Biochemist: Which surface of the target does this nanobody cover? The target is an HD/PDEase domain-containing protein from Hypocreales, possibly just one domain of it.

Target sequence: MKRPLRQSLRRLVPEHPAALAALDIALSSLPHSIINHSFRVFLYAKAMNASSNEESLPTSPVKTIRIADHVLFVACILHDIGITEKYDSIARRFEVTSADEAANLLRSNGVDEDSIREAWLAISLHSSPGIAEYLPGTVGAMRKAIMAEFGAMDVPENELGEEERDLLLHGQDLERLDIETELGDAIVRQCRKSRTKAPSASWPGVMLRAFEQDPEHVGANKAFWDCS

Starting nanobody: QVQLVESGGGLVQAGGSLRLSCAASGYGLNNYNFGWFRQAPGKEREGVAAMSSTGRYTLYADSVKGRFTISRDKGKNTVYLQMDSLKPEDTATYYCAAGLSGFIMEFYNHWGQGTQVTVSS

Folding the sequences together gives this model.
């Protein structure tokens, strides 16, 4: 059964079959908190992409391409799909599972392979602090969007439209709904079932170890922000 | 901007009770986690209690568990700290705080001015 979607959020969805298909999957599979979180990440990622004013740093040797808004939307709306129960038996980290699902959907909708690769990388690396935010293009933008979502980075608000800014600031249609706790608990729940999803040098790994040291902690455990 | 105003502090005998209030105003209040912090003279500010934006999750310092209760009246946009079985070591300035990103002190970006609680032996 699909979750209802407010009209204000529907207007944010790019007019493309891939975006509509991804939205359908998200509304059928994700809790309300993660759906809203994913929309906020999309808005932040768009702002991060638009804020491309150059620092005086050298050009990065990492190749990147410009991806369309509907590809960015698919990456953002599905980036946490791997933490749902459907994927509990998959041995891969939820980030990789999410990336695989997004790539498969994009491919099925005729998106070019270079754009698919960019989206896959952005999703797979979104929880890689200290590396991913320095990558050019969508990978960096999406990592910075995650940092903004959890309070580790400011958003270039001048790159947001008036309606988008209102949604983020006032929160009426895009409420947070305890996302840090909801997401952190979902990750730990899944990793307790399959430790191969939680290698030592990973966000899930740090989260799982913190849980094991203090299972009675209510809410997101202390490690959430170390690696998010 | 979110504004926070504490009230309800005062002088109380050990074993007594107080209820602190934090009146919140501003936009998007339903998205905020709320916390109570305290600071005794010469000590670092420390967390006492926290409540998530939906009220579904609460957290208490070990030193106050079973004695203190955080609660919220969404209709009045007011957060409370009920303090029972008070001890002299609870003497401190108590601060209400609000933040979007969880319960870690560095992510609380709105703070009240504080209210003094003094517990005499």
């Amino acid at each position: 059964m699909k979750r209802p979607l407010r009209q204000s959020l529907r207007r944010l969805v790019p007019e493309h079959p891939a975006a509509l298909a991804a939205l359908d999957i998200a509304l059928s599979s994700l809790p309300h908190s993660i759906i809203n979180h994913s929309f906020r990440v999309f808005l932040y990622a768009k702002a991060m992409n638009a804020s491309s004013n150059e620092e005086s740093l050298p050009t990065s040797p990492v190749k990147t391409i410009r991806i369309a808004d509907h590809v960015l939307f698919v990456a953002c709306i599905l980036h946490d799909i791997g933490i749902t129960e459907k994927y509990d038996s998959i041995a891969r980290r939820f980030e990789v599972t999410s990336a695989d699902e997004a790539a498969n959907l994009l491919r099925s909708n005729g998106v070019d392979e270079d754009s698919i690769r960019e989206a896959w990388l952005a999703i797979s690396l979104h929880s890689s602090p200290g590396i991913a935010e320095y990558l050019p293009g969508t990978v960096g933008a999406m990592r910075k969007a995650i940092m903004a979502e959890f309070g580790a980075m400011d958003v270039p608000e001048n790159e947001l439209g008036e309606e988008e800014r209102d949604l983020l600031l006032h929160g009426q249609d895009l409420e947070r709904l305890d996302i840090e706790t909801e997401l952190g608990d979902a990750i730990v729940r899944q990793c307790r079932k399959s430790r191969t999803k939680a290698p030592s040098a990973s966000w899930p790994g740090v989260m799982l170890r913190a849980f094991e040291q203090d299972p009675e902690h209510v809410g997101a455990n202390k490690a959430f922000w170390d690696c998010s | 901007q979110v504004q926070l105003v504490e009230s309800g502090g005062g002088l109380v005998q050990a074993g007594g009770s107080l209820r602190l209030s934090c009146a919140a105003s501003g936009y998007g209040l339903n998205n905020y986690n709320f916390g109570w912090f305290r600071q005794a003279p010469g000590k670092e500010r420390e967390g006492v209690a926290a409540m998530s934006s939906t009220g579904r999750y609460t957290l208490y310092a070990d030193s106050v568990k079973g004695r203190f209760t955080i609660s919220r009246d969404k209709g009045k946009n007011t957060v409370y700290l009920q303090m029972d079985s008070l001890k002299p070591e609870d003497t401190a300035t108590y601060y209400c705080a609000a933040g979007l990103s969880g319960f870690i002190m560095e992510f609380y970006n709105h703070w009240g001015q504080g209210t003094q609680v003094t517990v005499s032996s």

Structural biologist: It covers a patch of loops and adjoining helices. The target's R176 to E182 runs through it, with the acidic D178, E180 and E182, flanked by F150, H170 and the stretch from H217 to W225. All three binder CDRs take part. The structures and every effect on binding come from a prediction model, with nothing measured. Numbering is sequential along each chain, without an antibody scheme, so residues up to 121 here are the binder's and higher ones the target's.

Biochemist: Each trial is compared with the working design, the best so far, initially the starting nanobody. What does G28K in CDR1 do?

Structural biologist: It is predicted to be damaging. G28 only grazes the target's L169 and H170, and with lysine the model finds no reliable placement for the binder. The loop may need glycine's flexibility or small size.

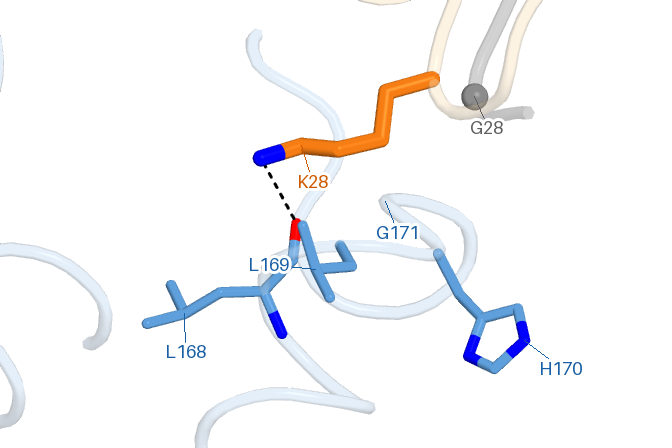
G28K near target L169 and H170, with the old side chain in gray, the new one in orange and target residues in blue. In every panel, a dashed line is a polar contact in that particular model; some don't hold up in repeat predictions, and the text doesn't count them.

Biochemist: And N33R, in the same loop?

Structural biologist: That variant is a poorer predicted binder. N33 has only marginal contact with target D178. Arginine might seem a natural partner for an aspartate, but the complex becomes uncertain, perhaps because the long side chain lacks room.

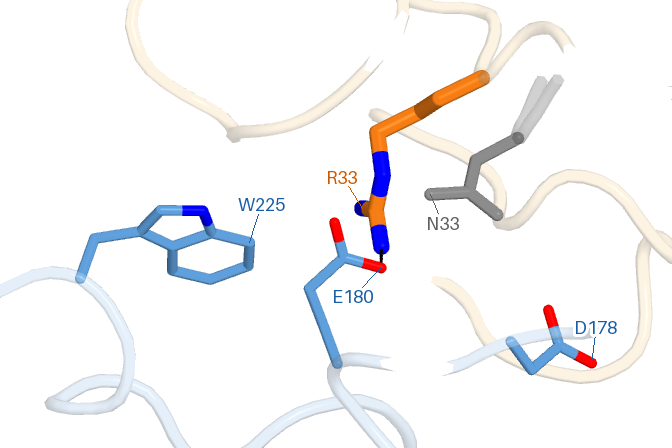
N33R with target D178, E180 and W225.

Biochemist: What about R56H in CDR2?

Structural biologist: It is predicted to be damaging. R56 forms a salt bridge with target E182, whereas the histidine variant has no dependable binding geometry. Histidine is shorter and mostly neutral, so it probably cannot replace that charge pair.

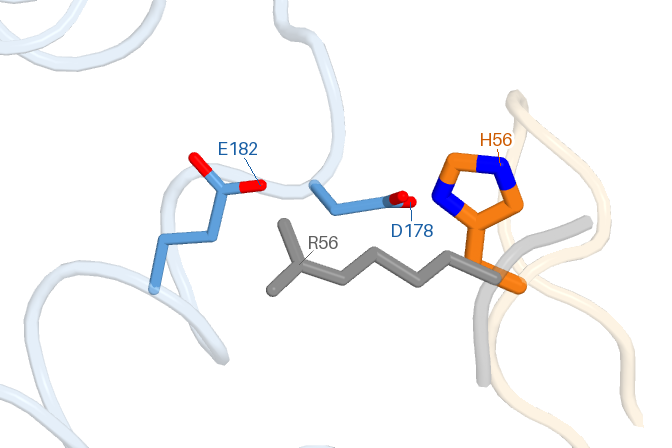
R56H beside target D178 and E182.

Biochemist: How does S101D in CDR3 fare?

Structural biologist: It gives a poorer predicted binder. S101 rests against target F150 and hydrogen-bonds to its backbone. With aspartate, the model cannot settle on an arrangement. A carboxylate may be unwelcome near backbone carbonyls and the target's E149 and E180.

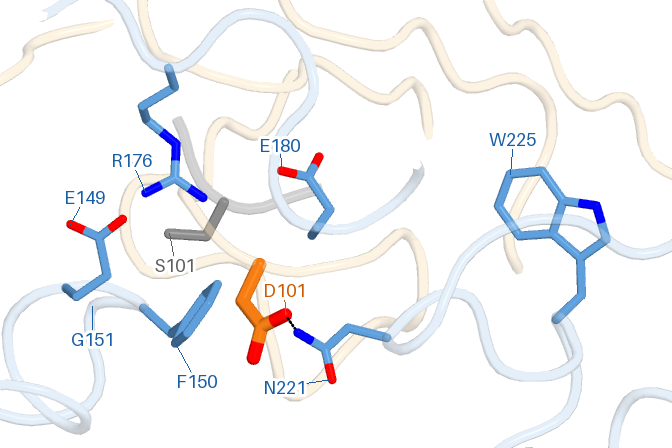
S101D among target E149, F150, R176 and E180.

Biochemist: What happens with N30I/S53H, spanning CDR1 and CDR2?

Structural biologist: The pair is predicted to be damaging. N30 just brushes target E175, while S53 hydrogen-bonds to D178 through both backbone and side chain. The variant cannot be placed with confidence. A bulky ring could disturb that polar fit, but this trial cannot separate the mutations.

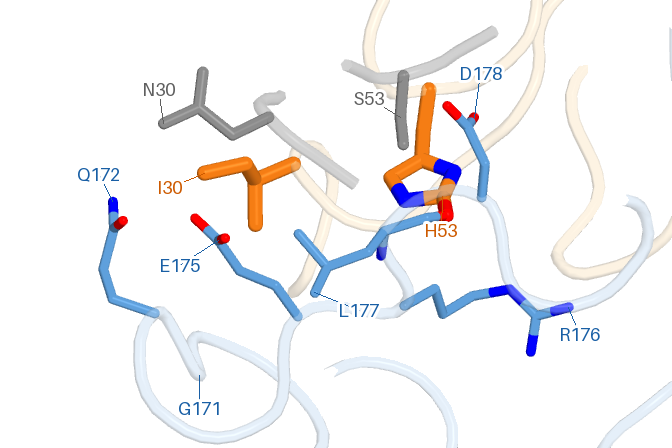
N30I/S53H near target E175, R176, L177 and D178.

Biochemist: And T54L/T58V, both in CDR2?

Structural biologist: This is also a poorer predicted binder. T54 lies against target L177 and D178, bonding to D178 through its backbone and hydroxyl, while T58 scarcely reaches V218. No trustworthy complex emerges. Losing the T54 hydroxyl is a plausible cause, though either mutation could contribute.

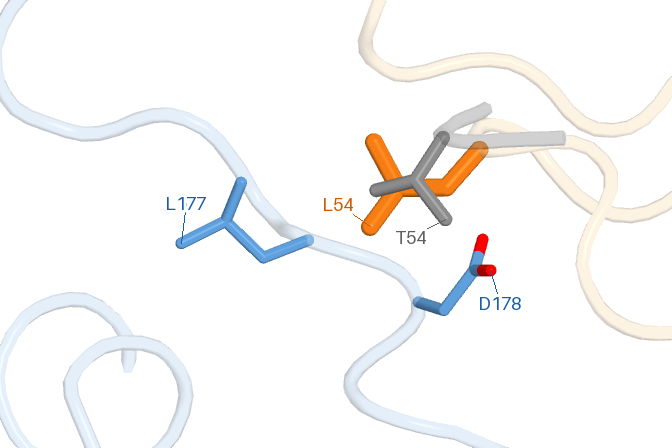
T54L beside target L177 and D178.

Biochemist: What does Y57D/F107I do?

Structural biologist: It is predicted to be damaging. In CDR2, Y57 covers target D178, T181 and G219 and hydrogen-bonds to E182; in CDR3, F107 leans on W225. The variant's orientation is unresolved. Aspartate would put negative charge among acidic residues, which seems unfavorable, but both aromatic rings go at once.

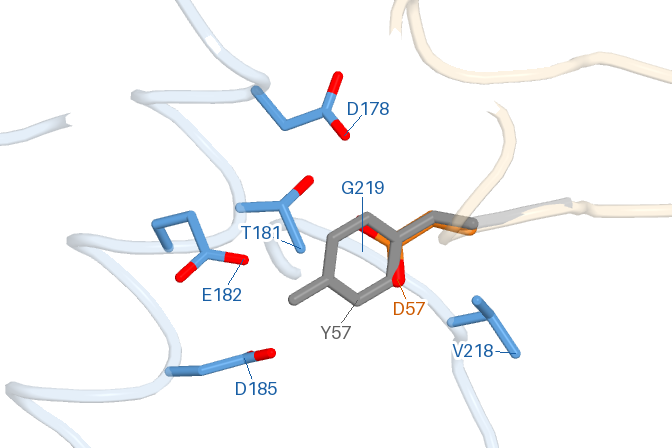
Y57D laid onto the earlier design's pose, with target D178, T181, E182 and G219.

Biochemist: And Y57P alone?

Structural biologist: It makes a poorer predicted binder, again without a credible docked position. Proline has neither the aromatic face that covers target D178 and T181 nor the hydroxyl that reaches E182. It may also distort the CDR2 backbone.

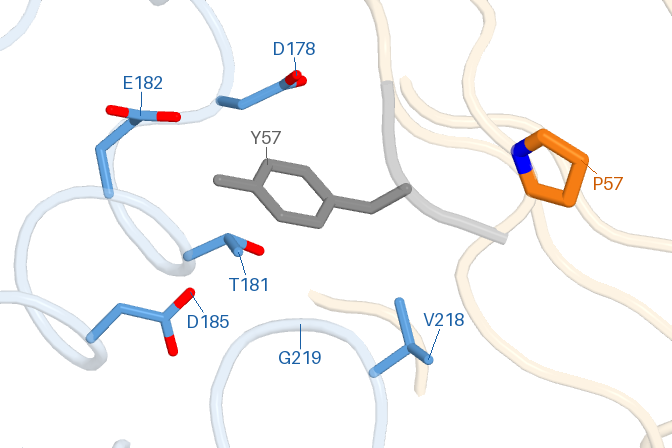
Y57P laid onto the earlier design's pose, with target D178, T181 and E182.

Biochemist: How about N31E/F107L?

Structural biologist: Together they are predicted to be damaging. N31 in CDR1 sits against target R176 and hydrogen-bonds to its backbone, and F107 contacts W225. The model is unsure where this variant sits. Glutamate cannot donate a hydrogen bond as asparagine's amide can, which may matter, though the leucine's share is unknown.

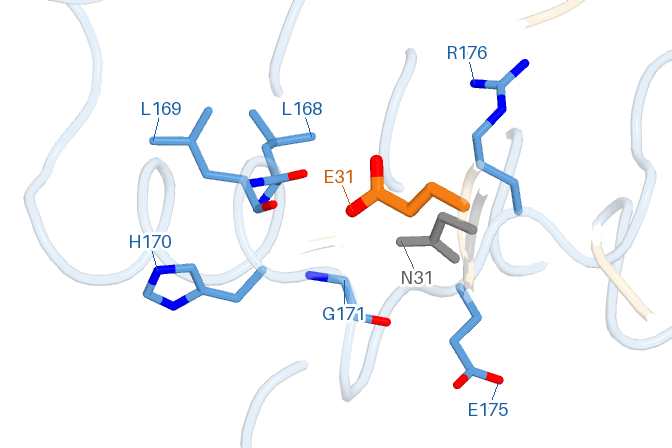
N31E laid onto the earlier design's pose, with target H170, E175 and R176.

Biochemist: What comes of N31H/T54H?

Structural biologist: A poorer predicted binder, with no well-defined complex. Both original residues make hydrogen bonds, N31 to the target's R176 backbone and T54 to D178. Histidine can form such bonds too, but its ring may not fit the geometry at one or both sites.

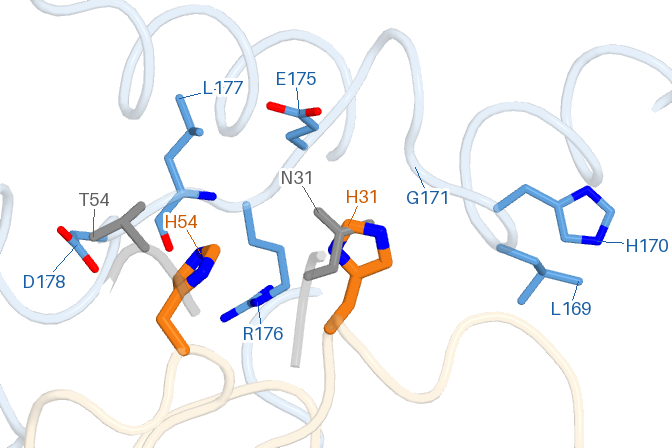
N31H/T54H along target R176, L177 and D178.

Biochemist: And T54V by itself?

Structural biologist: It is predicted to be damaging, and the binder's placement becomes unreliable. Valine has almost threonine's shape, with a methyl in place of the hydroxyl. That suggests the hydrogen bond to target D178 matters, and that filling the space beside L177 is not enough.

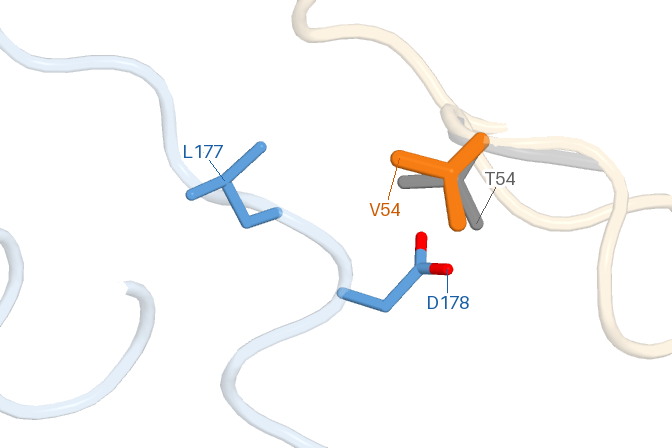
T54V laid onto the earlier design's pose, with target L177 and D178.

Biochemist: What does F107G do?

Structural biologist: It is predicted to be tolerated, performing about like the working design. The contact with target W225 disappears, and glycine makes no consistent contact instead. The ring apparently contributes little, which points toward the partner mutations in the F107I and F107L trials without proving them responsible. The starting nanobody remains the working design.

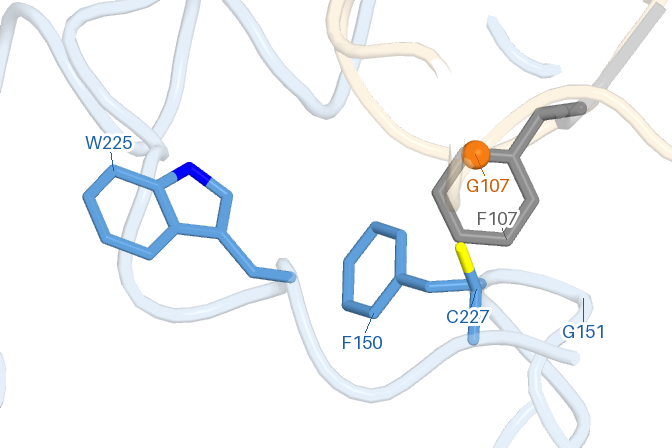
F107G near target F150, G151 and W225.

Biochemist: How does G102M/F103Y in CDR3 fare?

Structural biologist: It is a far better predicted binder and becomes the working design. Before, G102 only skimmed target E180 and W225, and F103 lay loosely near T181, V218, G219 and W225. Now M102 hydrogen-bonds to E180 through its backbone. Y103 nestles against E180 and N221, hydrogen-bonds to T181, and makes a backbone-to-backbone bond with W225.

The binder also shifts. S53 trades its bonds to target D178 for one to the L177 backbone, T54 loses its backbone bond to D178, L100 meets F150, and F107 meets A152. Firmer anchoring of CDR3 probably outweighs the losses. Tyrosine's added hydroxyl suits T181, but neither mutation is tested alone, so the credit is shared.

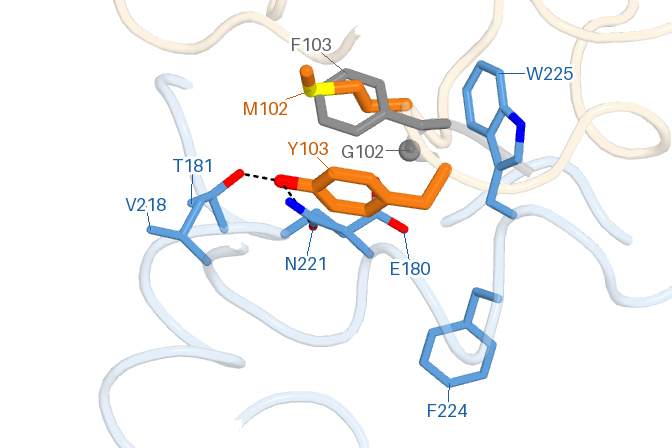
G102M/F103Y with the old binder laid onto the new pose, showing target E180, T181, N221 and W225.

Biochemist: On that background, what about F107N?

Structural biologist: It is predicted to be strongly advantageous, and joins G102M/F103Y in the working design. F107 lies against target A152, whereas N107 fits along F150, G151 and A152 and hydrogen-bonds to the F150 backbone. A compact amide seems to suit this exposed backbone better than a ring that offers no such bond.

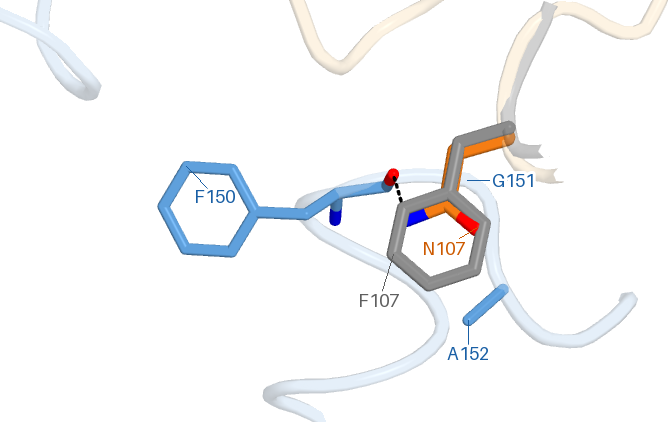
F107N beside target F150, G151 and A152.

Biochemist: What does Y57P do in this working design?

Structural biologist: It is predicted to be severely damaging. Y57 now lies across target D178, T181 and V218, and with proline no convincing complex remains. The new CDR3 contacts apparently cannot make up for losing the ring or constraining the CDR2 backbone.

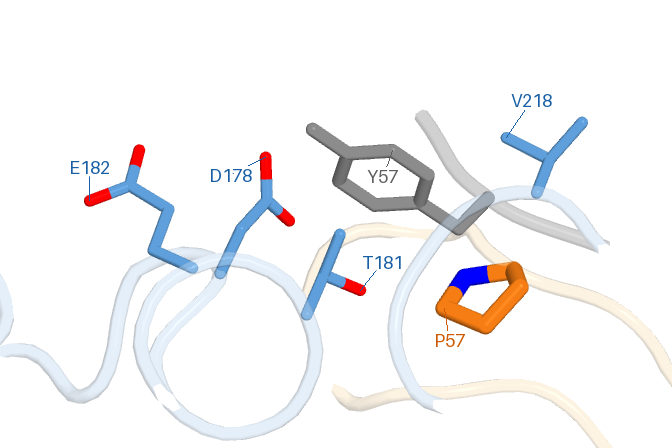
Y57P with target D178, T181, E182 and V218.

Biochemist: And Y57S/N107V?

Structural biologist: That is a far poorer predicted binder. S57 hydrogen-bonds to target T181 but gives up tyrosine's packing against D178, T181 and V218. V107 still touches G151 and A152, yet loses the contact and backbone bond with F150. Binder R56 gains packing and a salt bridge with D178, evidently too little to compensate. Either mutation, or both, could account for the drop.

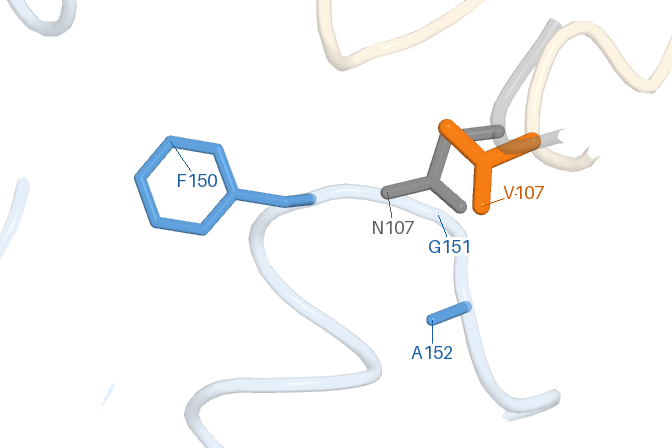
N107V beside target F150, G151 and A152.

Biochemist: What about L59I/Y103V?

Structural biologist: The combination is predicted to be damaging. L59 in CDR2 hardly reaches target H217, while I59 contacts F224. In the working design, Y103 lies against E180, hydrogen-bonds to T181 and makes its backbone bond with F224; V103 shows only packing with N221. New salt bridges, from binder R56 to target D178 and binder D62 to target K222, do not rescue it. Losing the tyrosine's contacts is the likelier cause, although it is not isolated.

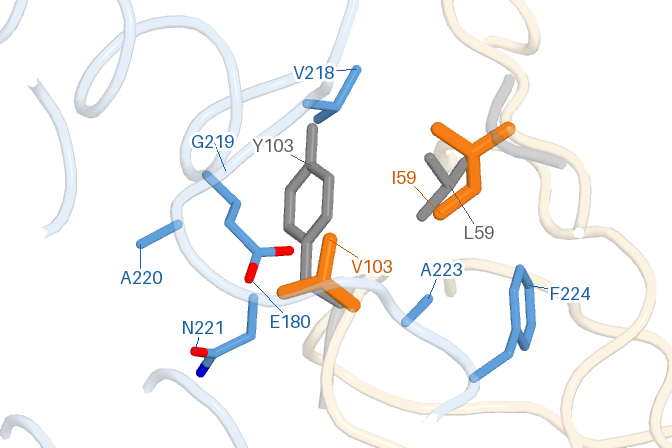
L59I/Y103V with target E180, V218, N221 and F224.

Biochemist: Which design comes out best overall?

Structural biologist: The one carrying G102M/F103Y/F107N. It is a far better predicted binder than the start, with a confidently modelled interface.

Final nanobody: QVQLVESGGGLVQAGGSLRLSCAASGYGLNNYNFGWFRQAPGKEREGVAAMSSTGRYTLYADSVKGRFTISRDKGKNTVYLQMDSLKPEDTATYYCAAGLSMYIMENYNHWGQGTQVTVSS

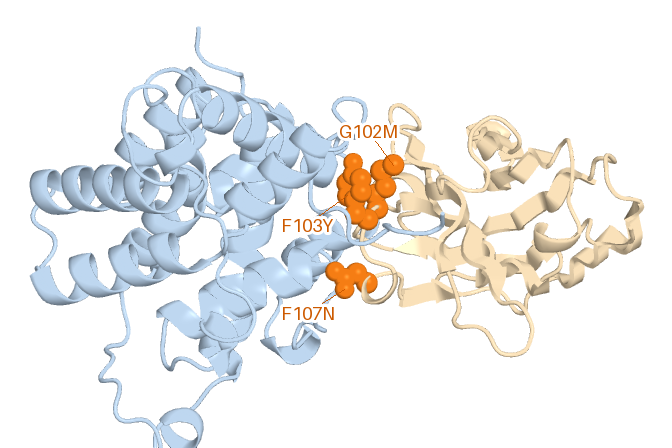
The whole final complex, with the target in pale blue, the binder in pale orange and the side chains that differ from the start as orange spheres.

Biochemist: So what does this target want from a binder?

Structural biologist: At the acidic patch, the predictions favor small hydroxyl residues and a well-placed positive charge in CDR2. S52 and T54 bond to target D178, R56 pairs with E182, and the aromatic Y57 covers D178, T181 and V218. In CDR1, they favor keeping G28 and N33, along with N31, whose amide meets the target's R176 backbone.

In CDR3, they favor M102 and Y103 together, engaging target E180, T181 and the F224 backbone, with S101 also bonding to E180. At binder position 107 they favor a small amide that reaches the F150 backbone. Binder L100 against F150, G151 and R176, N109 bonding to the G151 backbone, Y27 against H170, and F37 and A50 against F224 round out the modelled interface, though no trial varies them.

The predictions argue against long basic side chains at binder positions 28 and 33, histidine at 56, aspartate at 101, proline at 57 and removing the hydroxyl at 54. Less certainly, because the evidence comes from paired mutations, they disfavor small replacements for Y57 or Y103 and valine in place of N107. Extra salt bridges do not appear to compensate for losing those close-fitting rings and hydrogen bonds.